Designing a minibinder for ribosome-binding factor A

The target is ribosome-binding factor A from an unclassified member of the Bdellovibrionales, with this sequence: MTVSRRVQRVEKELQHIVAKYLVRGYKGRLRGLVSVSRVESNPKLRTAKVYVSIMGSDEDRDASLESLKDHLHDIQAHVSEQLRMKYVPRISIVLDEGLHRLLRVESLLRDISLEKKSTDQNDSDEE

The starting design is an 83-residue minibinder with this sequence: SILEEVSRAIKEFEKEFDKFVPVASDERGKKIGKQLEETFSELVKAFSIAARKGDEEKMEEVLEGFKDLLKKVKEFLLILLDQ

Structure prediction before any mutation:
């Protein structure tokens, strides 16, 4: 699907505004590595979904997502101050599907740690 | 080669992280730095074990994790330098 150039510019601006706020100024508690991966606005710029990517444990993900939703009105107020548009899109927070790749790190480490590092024992025998 | 890609990602992360440390001197920056370092360590360990097992699917998953982590450290660095 194609998105207008005006909508694309607003989406990029929102992404930068929110990402910067989460590093500086956000008062909520964030666990894990939280970043804004993209923003999707409707064509009329009335609403915008802010997709967040969280690297960390399932507990980190749940805690950070709840924090972002609890402070949504603060995020919205900051966006309204910075965007400088007559009508500012209403923000909602959505978890990014790309998180599936990141969440598997803990699972990979858990599975691997039970098997021990035995490869060094076999280095002297090639066949 | 996946091994070459991972080696390059590791070196690039170390280079970017060295830049991150001096500009991340406040509490928020230090916490982000600790989380970056911990995630990096976990990815290195996971790749090492997957590589020894010859598990190419897990090796590729870990490589994608390295790429995502590198994007995050670069993004955080830009935000911190912009301030």
């Amino acid at each position: 699907m194609t998105v207008s150039r005006r909508v694309q510019r607003v989406e990029k601006e929102l992404q930068h505004i929110v990402a910067k706020y989460l590093v500086r100024g956000y008062k909520g508690r964030l666990r894990g590595l939280v970043s804004v991966s993209r923003v999707e606005s409707n064509p009329k710029l009335r609403t915008a979904k802010v997709y967040v990517s969280i690297m960390g444990s399932d507990e980190d993900r749940d805690a950070s997502l709840e924090s972002l939703k609890d402070h949504l009105h603060d995020i919205q107020a900051h966006v309204s101050e910075q965007l400088r548009m007559k009508y500012v899109p209403r923000i909602s927070i959505v978890l990014d599907e790309g998180l599936h790749r990141l969440l598997r790190v803990e699972s990979l480490l858990r599975d691997i740690s039970l098997e021990k590092k035995s490869t060094d024992q076999n280095d002297s025998d090639e066949e | 080669s996946i091994l070459e890609e991972v080696s390059r990602a590791i070196k690039e992360f170390e280079k970017e992280f060295d830049k991150f440390v001096p500009v991340a001197s406040d509490e928020r920056g230090k916490k982000i730095g600790k989380q970056l370092e911990e995630t990096f360590s976990e990815l290195v360990k996971a790749f090492s074990i997957a590589a020894r097992k010859g598990d190419e699917e897990k090796m590729e998953e870990v490589l994608e994790g390295f790429k995502d982590l590198l994007k995050k450290v670069k993004e955080f660095l830009l935000i911190l330098l912009d301030q």

All structures and binding effects described here are predicted by a model, and none has been measured experimentally.

What happens if the binder takes I49F in helix 2 and F76L in helix 3? The pair is predicted to be strongly deleterious, so the starting sequence remains the working design, the one from which the next candidate is made. Originally, I49 rests against target I112, while F76 covers target V23 and L33. The model cannot place the candidate reliably, so its new contacts are unknown. A ring may be too bulky at 49, or leucine too small at 76.

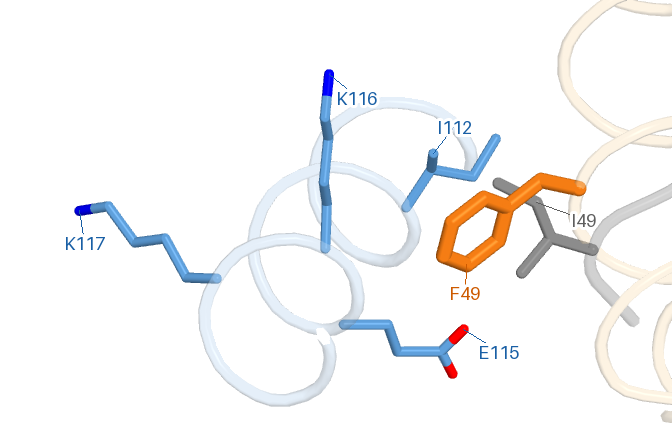
I49F near target I112, E115 and K116, with the old side chain in gray, the new one in orange and target residues in blue. These views use one predicted model apiece and draw its polar contacts as dashes; the text counts only contacts that most of the models share.

How does the binder fare with I32N in helix 2 and I79M in helix 3? It is much less likely to bind, by the model, and neither replacement is kept. Both isoleucines meet target V23, and I79 also reaches target A19 and K20. No dependable bound structure emerges. Polar asparagine and flexible methionine plausibly make a poorer cover for this valine than two branched, nonpolar side chains.

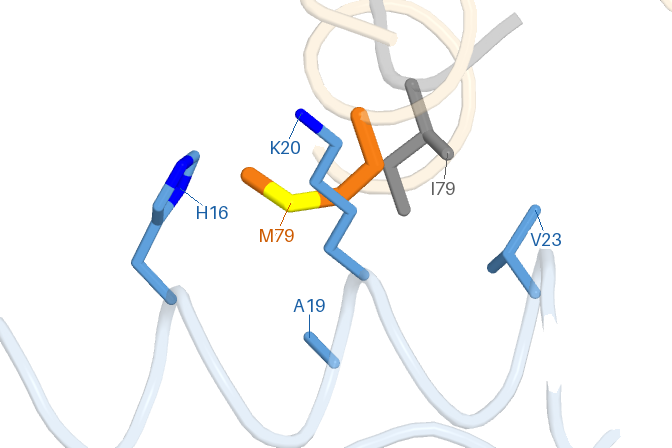
I79M beside target H16, A19, K20 and V23.

What of L36E in helix 2 together with K72Y in helix 3? This is computed to be highly unfavorable and is set aside. In the working design, L36 touches target L33, while K72 lies across target L33 and M55 and hydrogen bonds to target S35 and S53. The candidate's position is uncertain, but burying a glutamate against leucine would probably be costly, and tyrosine may not fit the space a lysine threads through.

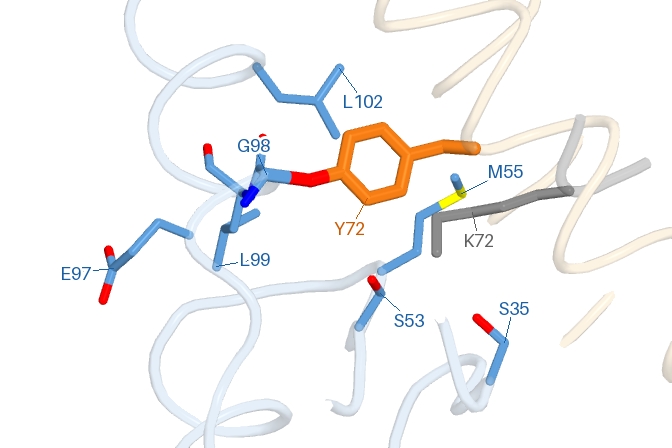
K72Y among target S35, S53, M55, L99 and L102.

What follows from D68V and E75P, both in helix 3? They are expected to reduce affinity sharply, and the working design stands. Binder D68 sits against target L102, and binder E75 only grazes target S35. The candidate has no trustworthy placement to compare with this. Proline lacks the backbone hydrogen that a helix needs, making it a reasonable suspect, although the loss of aspartate may matter too.

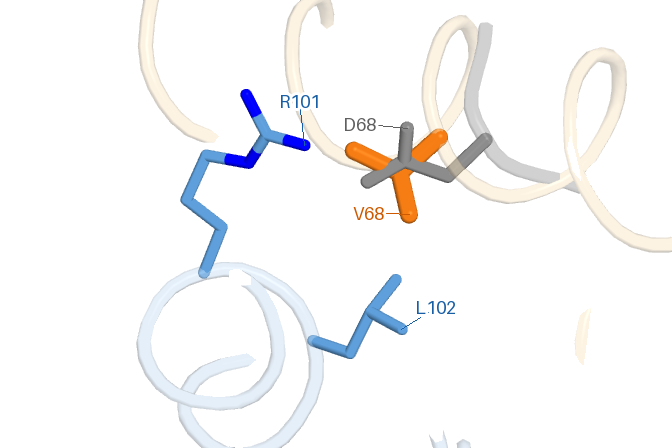
D68V near target R101 and L102, with the candidate overlaid on the earlier design's pose.

How do L43P and K45Y, close together in helix 2, affect the binder? The predicted effect is severely deleterious, and both are dropped. Before the change, L43 brushes target V105 and K45 leans on target L109; afterward, the model finds no convincing complex. Tyrosine could in principle cover a leucine, but a proline nearby may distort the helix that presents it.

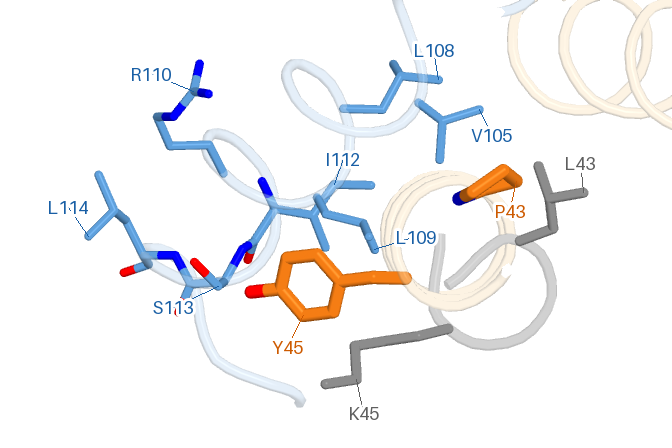
K45Y and L43P overlaid on the earlier design's pose, near target V105, L108, L109 and I112.

What if I49L in helix 2 is paired with K72L in helix 3? The pair is predicted to be beneficial, and this candidate becomes the working design. Binder L49 keeps the contact with target I112. Binder L72 still covers target L33 and M55, though it gives up lysine's hydrogen bonds to target S35 and S53. One reading is that this nonpolar patch prefers an uncharged aliphatic side chain enough to offset those bonds. Leucine is also smaller than the rings tried at these positions, but neither replacement can be credited alone.

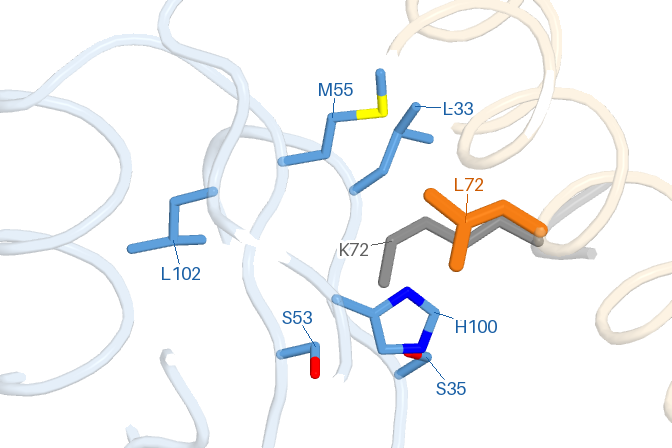
K72L with target L33, S35, S53 and M55.

Where do L43F in helix 2 and L69E in helix 3 lead? They make the candidate far less likely to bind, by the model, and are not retained. In the working design, L43 now rests on target V105, and L69 lightly touches target L33 and M55. With no reliable structure for the candidate, crowding by the ring and a charge beside the nonpolar patch remain possible explanations.

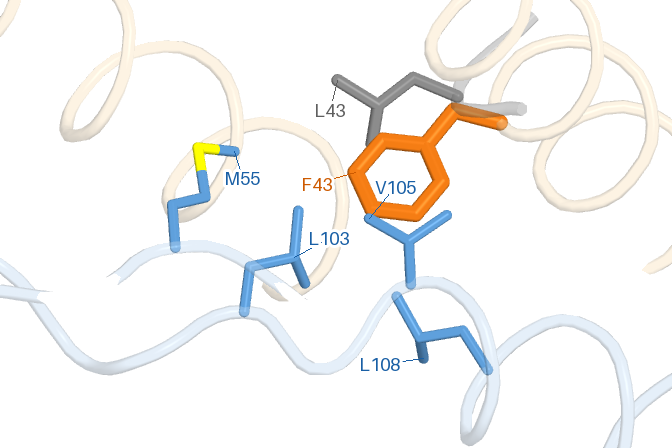
L43F overlaid on the earlier design's pose, near target M55, L103, V105 and L108.

What is the effect of T39V in helix 2 with D82S in the binder's tail? It is computed to be very unfavorable, leaving the working design unchanged. T39 contacts target M55, and D82 hydrogen bonds to target H16. The new contacts cannot be established. Serine may be too short to reach the histidine, but valine would seem a fair partner for methionine, and the old contacts do not explain so large a decline.

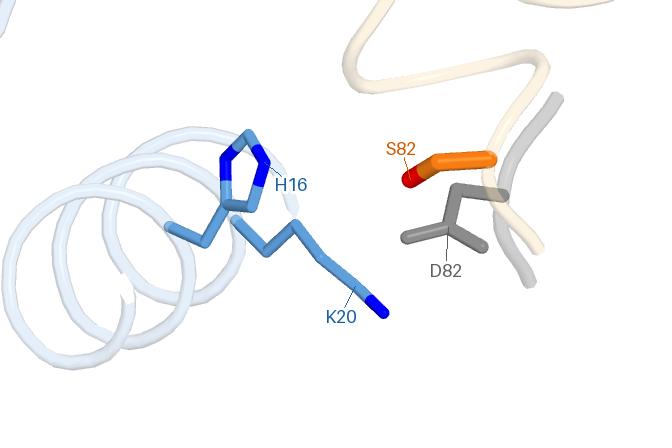
D82S beside target H16 and K20.

How about A46V and R52E, both in helix 2? Together they are predicted to be neutral, and they are not carried forward. A46 touches target L109, whereas V46 meets target L108 and I112. Neither residue at 52 has a lasting target partner. Elsewhere, binder D68 gains a salt bridge to target R101 and binder L43 loses its contact with target V105, so gains and losses may cancel.

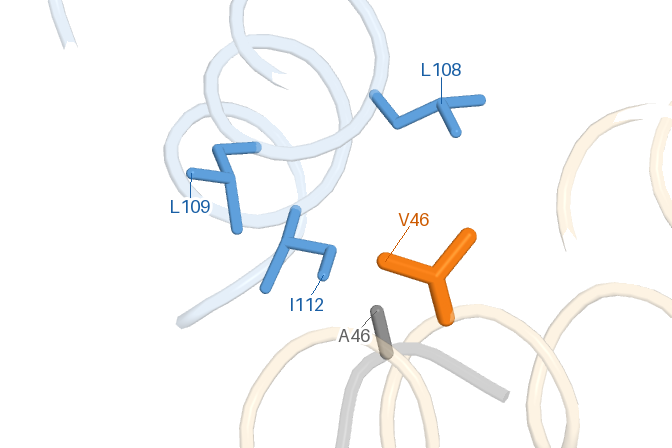
A46V among target L108, L109 and I112.

What does L43F in helix 2 do when its partner is K71L in helix 3? The combination is expected to reduce affinity greatly and is discarded. L43 lies against target V105, while K71 has no regular contact with the target. The model cannot settle on a bound arrangement. Since both candidates containing L43F fare poorly, the ring is a likely culprit, though it is never tested alone.

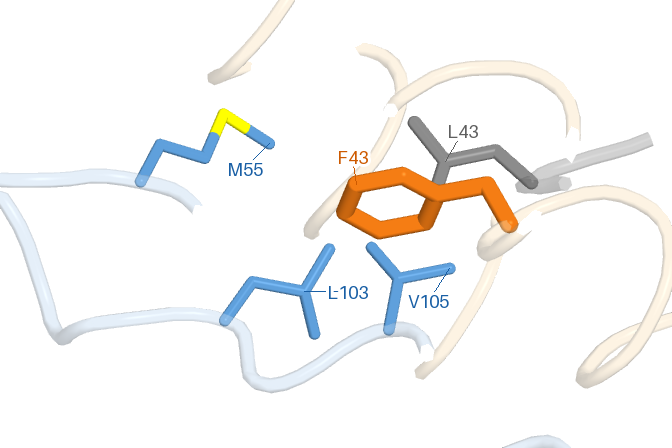
L43F near target M55, L103 and V105, with the candidate superimposed on the earlier design's pose.

What comes of F20V in helix 1 and E75L in helix 3? The pair is computed to be strongly unfavorable, so the working design stays. Binder F20 makes no consistent target contact, and E75 just reaches target S35. These contacts explain little, and the candidate's placement is unreliable. Shrinking phenylalanine might leave a cavity within the binder, while leucine cannot offer serine a polar partner.

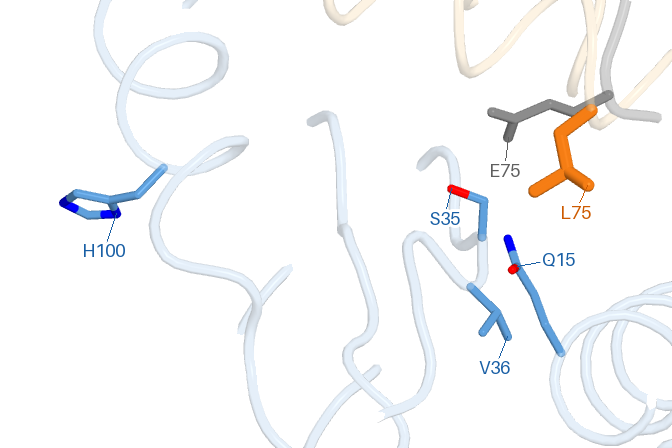
E75L near target Q15, S35, V36 and H100.

How does the binder respond to E42K in helix 2 and K58L in helix 3? These are expected to enhance affinity greatly, and both enter the working design. E42 contacts target V105 and L109, and K42 retains the latter. K58 forms a salt bridge with target D111, whereas L58 nestles against target R104 and V105, where leucine plausibly suits the valine and the arginine's carbon stem.

The binder also shifts on the target. Its D55 gains a salt bridge to target R104 and its L49 reaches target L108. In exchange, binder Q35, L43 and A46 lose packing contacts, and binder K45 approaches the like charge of target K116. The predicted gain may belong to this whole rearrangement and cannot be assigned to either replacement.

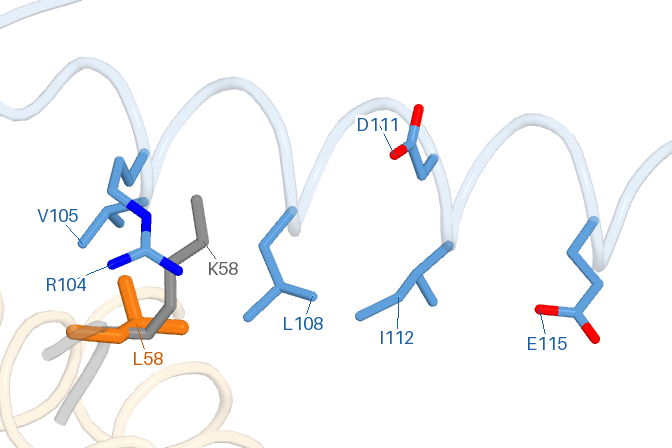
K58L with target R104, V105, L108 and D111.

What happens when helix 2 then takes A46L and K53A? The candidate is much less likely to bind, by the model, and is passed over. A46 skims target V105, L108 and L109, while L46 presses against target L102 and V105. A53 loses lysine's faint contact with target L108. Binder L49 also leaves that leucine, and binder D55 and E57 lose their salt bridges to target R104. Valine was tolerated at 46 in an earlier design, but the longer leucine may push neighboring contacts apart.

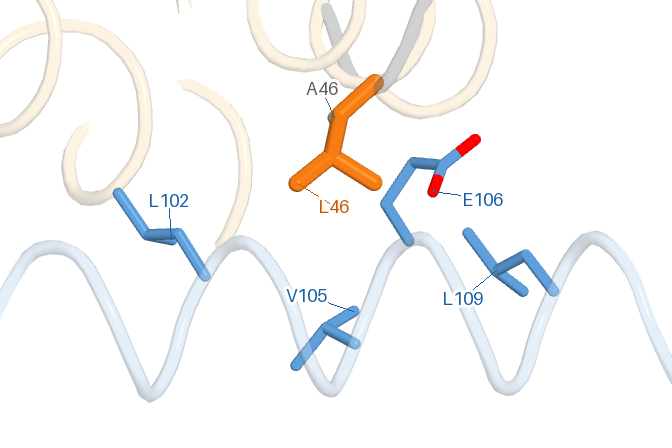
A46L near target L102, V105, E106 and L109, with the old binder overlaid on the new pose.

What about K42R in helix 2 with V62Y in helix 3? This pair is predicted to be highly deleterious and is not adopted. R42 trades lysine's contact with target L109 for a salt bridge to target E106. V62 grazes target V105, and the much larger Y62 still only grazes target V105 and L109. The binder moves, separating its L49 from target L108 and its D55 from target R104. The new salt bridge apparently cannot compensate, even with binder K45 now clear of target K116.

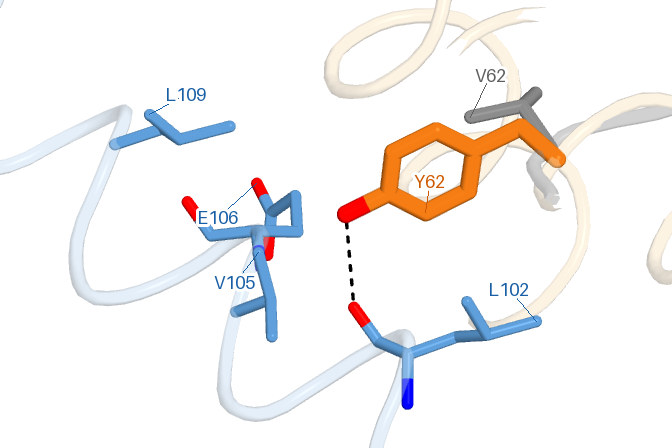
V62Y near target L102, V105, E106 and L109, with the old binder superimposed on the new pose.

How do A46L in helix 2 and V62F in helix 3 behave together? A large reduction in affinity is expected, and the working design keeps its alanine and valine. Both lightly touch target V105, with A46 also near target L108 and L109. Although this candidate yields no credible complex, it agrees with the previous two in suggesting that a light contact here does not mean room for a large side chain.

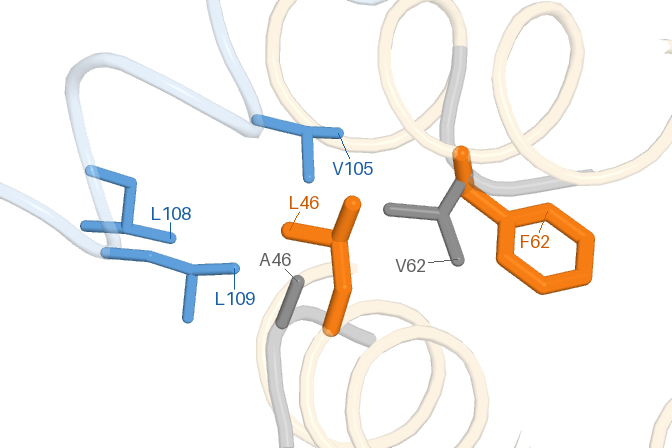
A46L and V62F overlaid on the earlier design's pose, beside target V105, L108 and L109.

What results from K31R in helix 2 and L69H in helix 3? The outcome is computed to be very unfavorable, and neither is kept. Position 31 has no stable target partner before or after. L69 rests on target M55, but H69 merely brushes target L102. As the binder shifts, its K42 gains a salt bridge to target E106, while its D55 and E57 lose target R104 and its L49 loses target L108. Together with L69E, this suggests that 69 needs to remain nonpolar.

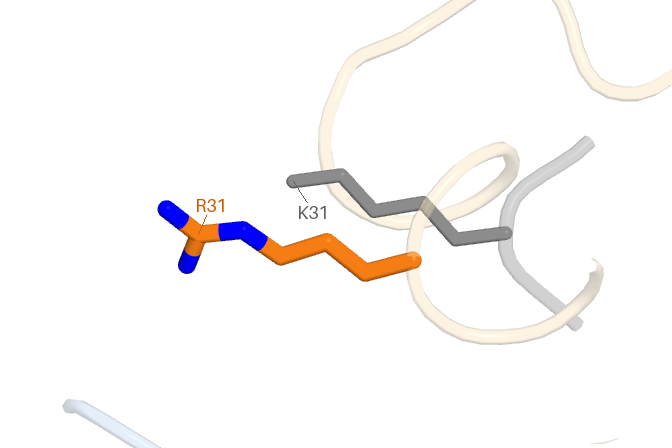
K31R on the binder, with no target residue close enough to be drawn.

What if I32V in helix 2 accompanies D55P in the loop that follows it? By the model, this candidate is far less likely to bind, so it goes no further. Binder I32 covers target V23, and binder D55 pairs with target R104. The new arrangement is unresolved, but proline cannot form that salt bridge and may reshape the loop. Valine, like the earlier asparagine, also offers less nonpolar surface at 32.

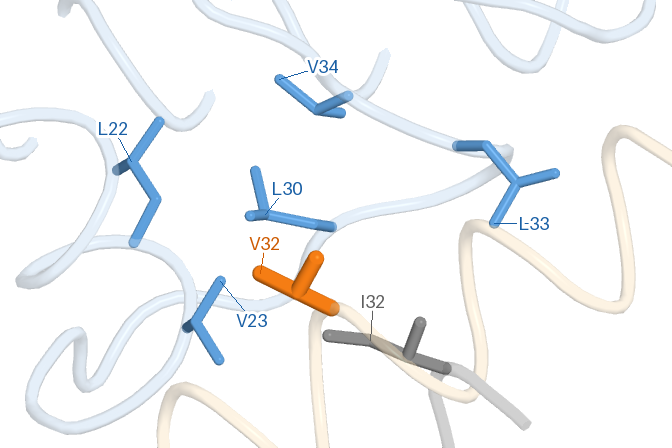
I32V overlaid on the earlier design's pose, near target L22, V23, L30 and L33.

How does helix 3 take D68N and E75H? They are predicted to be strongly deleterious, and the working design is unchanged. D68 fits against target M55, L99 and H100, hydrogen bonding to the histidine's backbone and side chain. N68 retains only the contact with L99. H75 touches target S35 but lacks glutamate's hydrogen bond to it. Binder E61 gains a salt bridge to target R104 while losing a bond to the backbone of target L103. The lost hydrogen bonds plausibly outweigh the gain.

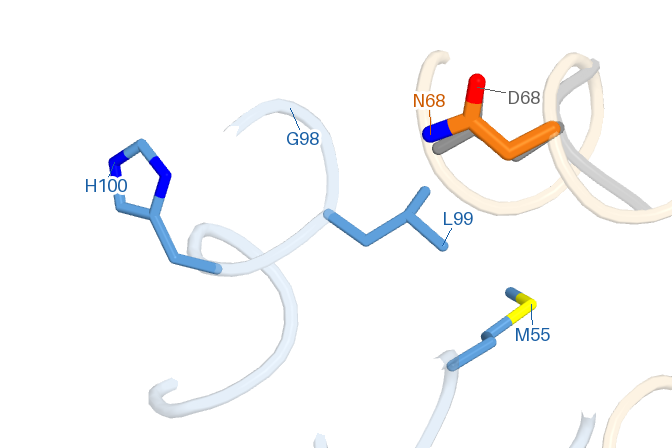
D68N beside target M55, G98, L99 and H100.

What does D68N in helix 3 do alongside R28Y in helix 2? The pair is expected to reduce affinity substantially and is left behind. Binder R28 lies on target V23 and L30, while Y28 meets target V23 and R24. N68 hardly reaches target L99 and again lacks aspartate's bonds to target H100. Binder E61 also loses its bonds to the backbone of target L103, R104 and V105. The recurring losses suggest that aspartate's charged group matters, although D68N is never tested alone.

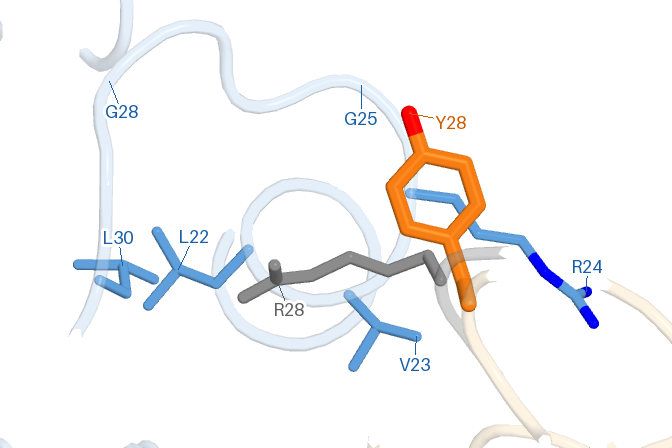
R28Y near target V23, R24 and L30.

The best design overall carries E42K, I49L, K58L and K72L. It is computed to be far more favorable than the start, and its interface is modelled with confidence. Its sequence is: SILEEVSRAIKEFEKEFDKFVPVASDERGKKIGKQLEETFSKLVKAFSLAARKGDEELMEEVLEGFKDLLKLVKEFLLILLDQ

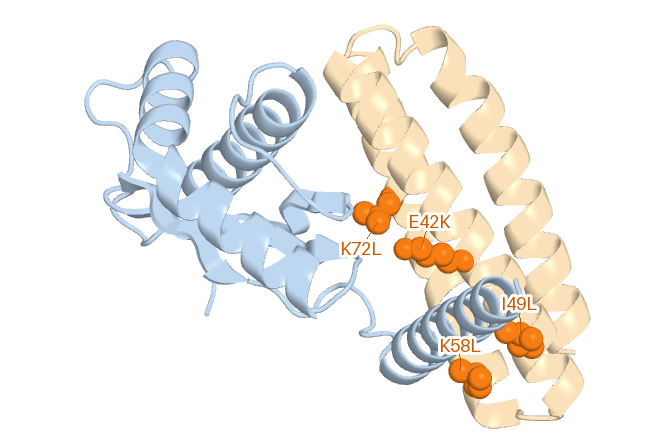
The whole final complex, with the target in pale blue, the binder in pale orange and the side chains that differ from the start as orange spheres.

What, then, does this target want from a binder? The predictions favor nonpolar cover for target V23, L33 and M55, supplied by binder I32 and L36 in helix 2 and L69, L72, F76 and I79 in helix 3. Along the target helix running from R104 through I112, they favor a design with leucines at binder positions 49 and 58 and lysine at 42.

They also favor acidic side chains at particular polar sites. Binder D55 and E57 pair with target R104, E61 accepts hydrogen bonds from the backbone of target L103 through V105, D68 bonds to target H100, and E75 to target S35.

Because every candidate changes two residues, the cautions for individual positions are inferences. The predictions favor keeping binder positions 46 and 62 small, avoiding aromatic rings at 43, 49 and 72, and keeping polar or charged side chains out of 32, 36 and 69. They also argue against proline in the contacting helices or the loop between them, and against giving up aspartate at 68, even for the similarly shaped asparagine.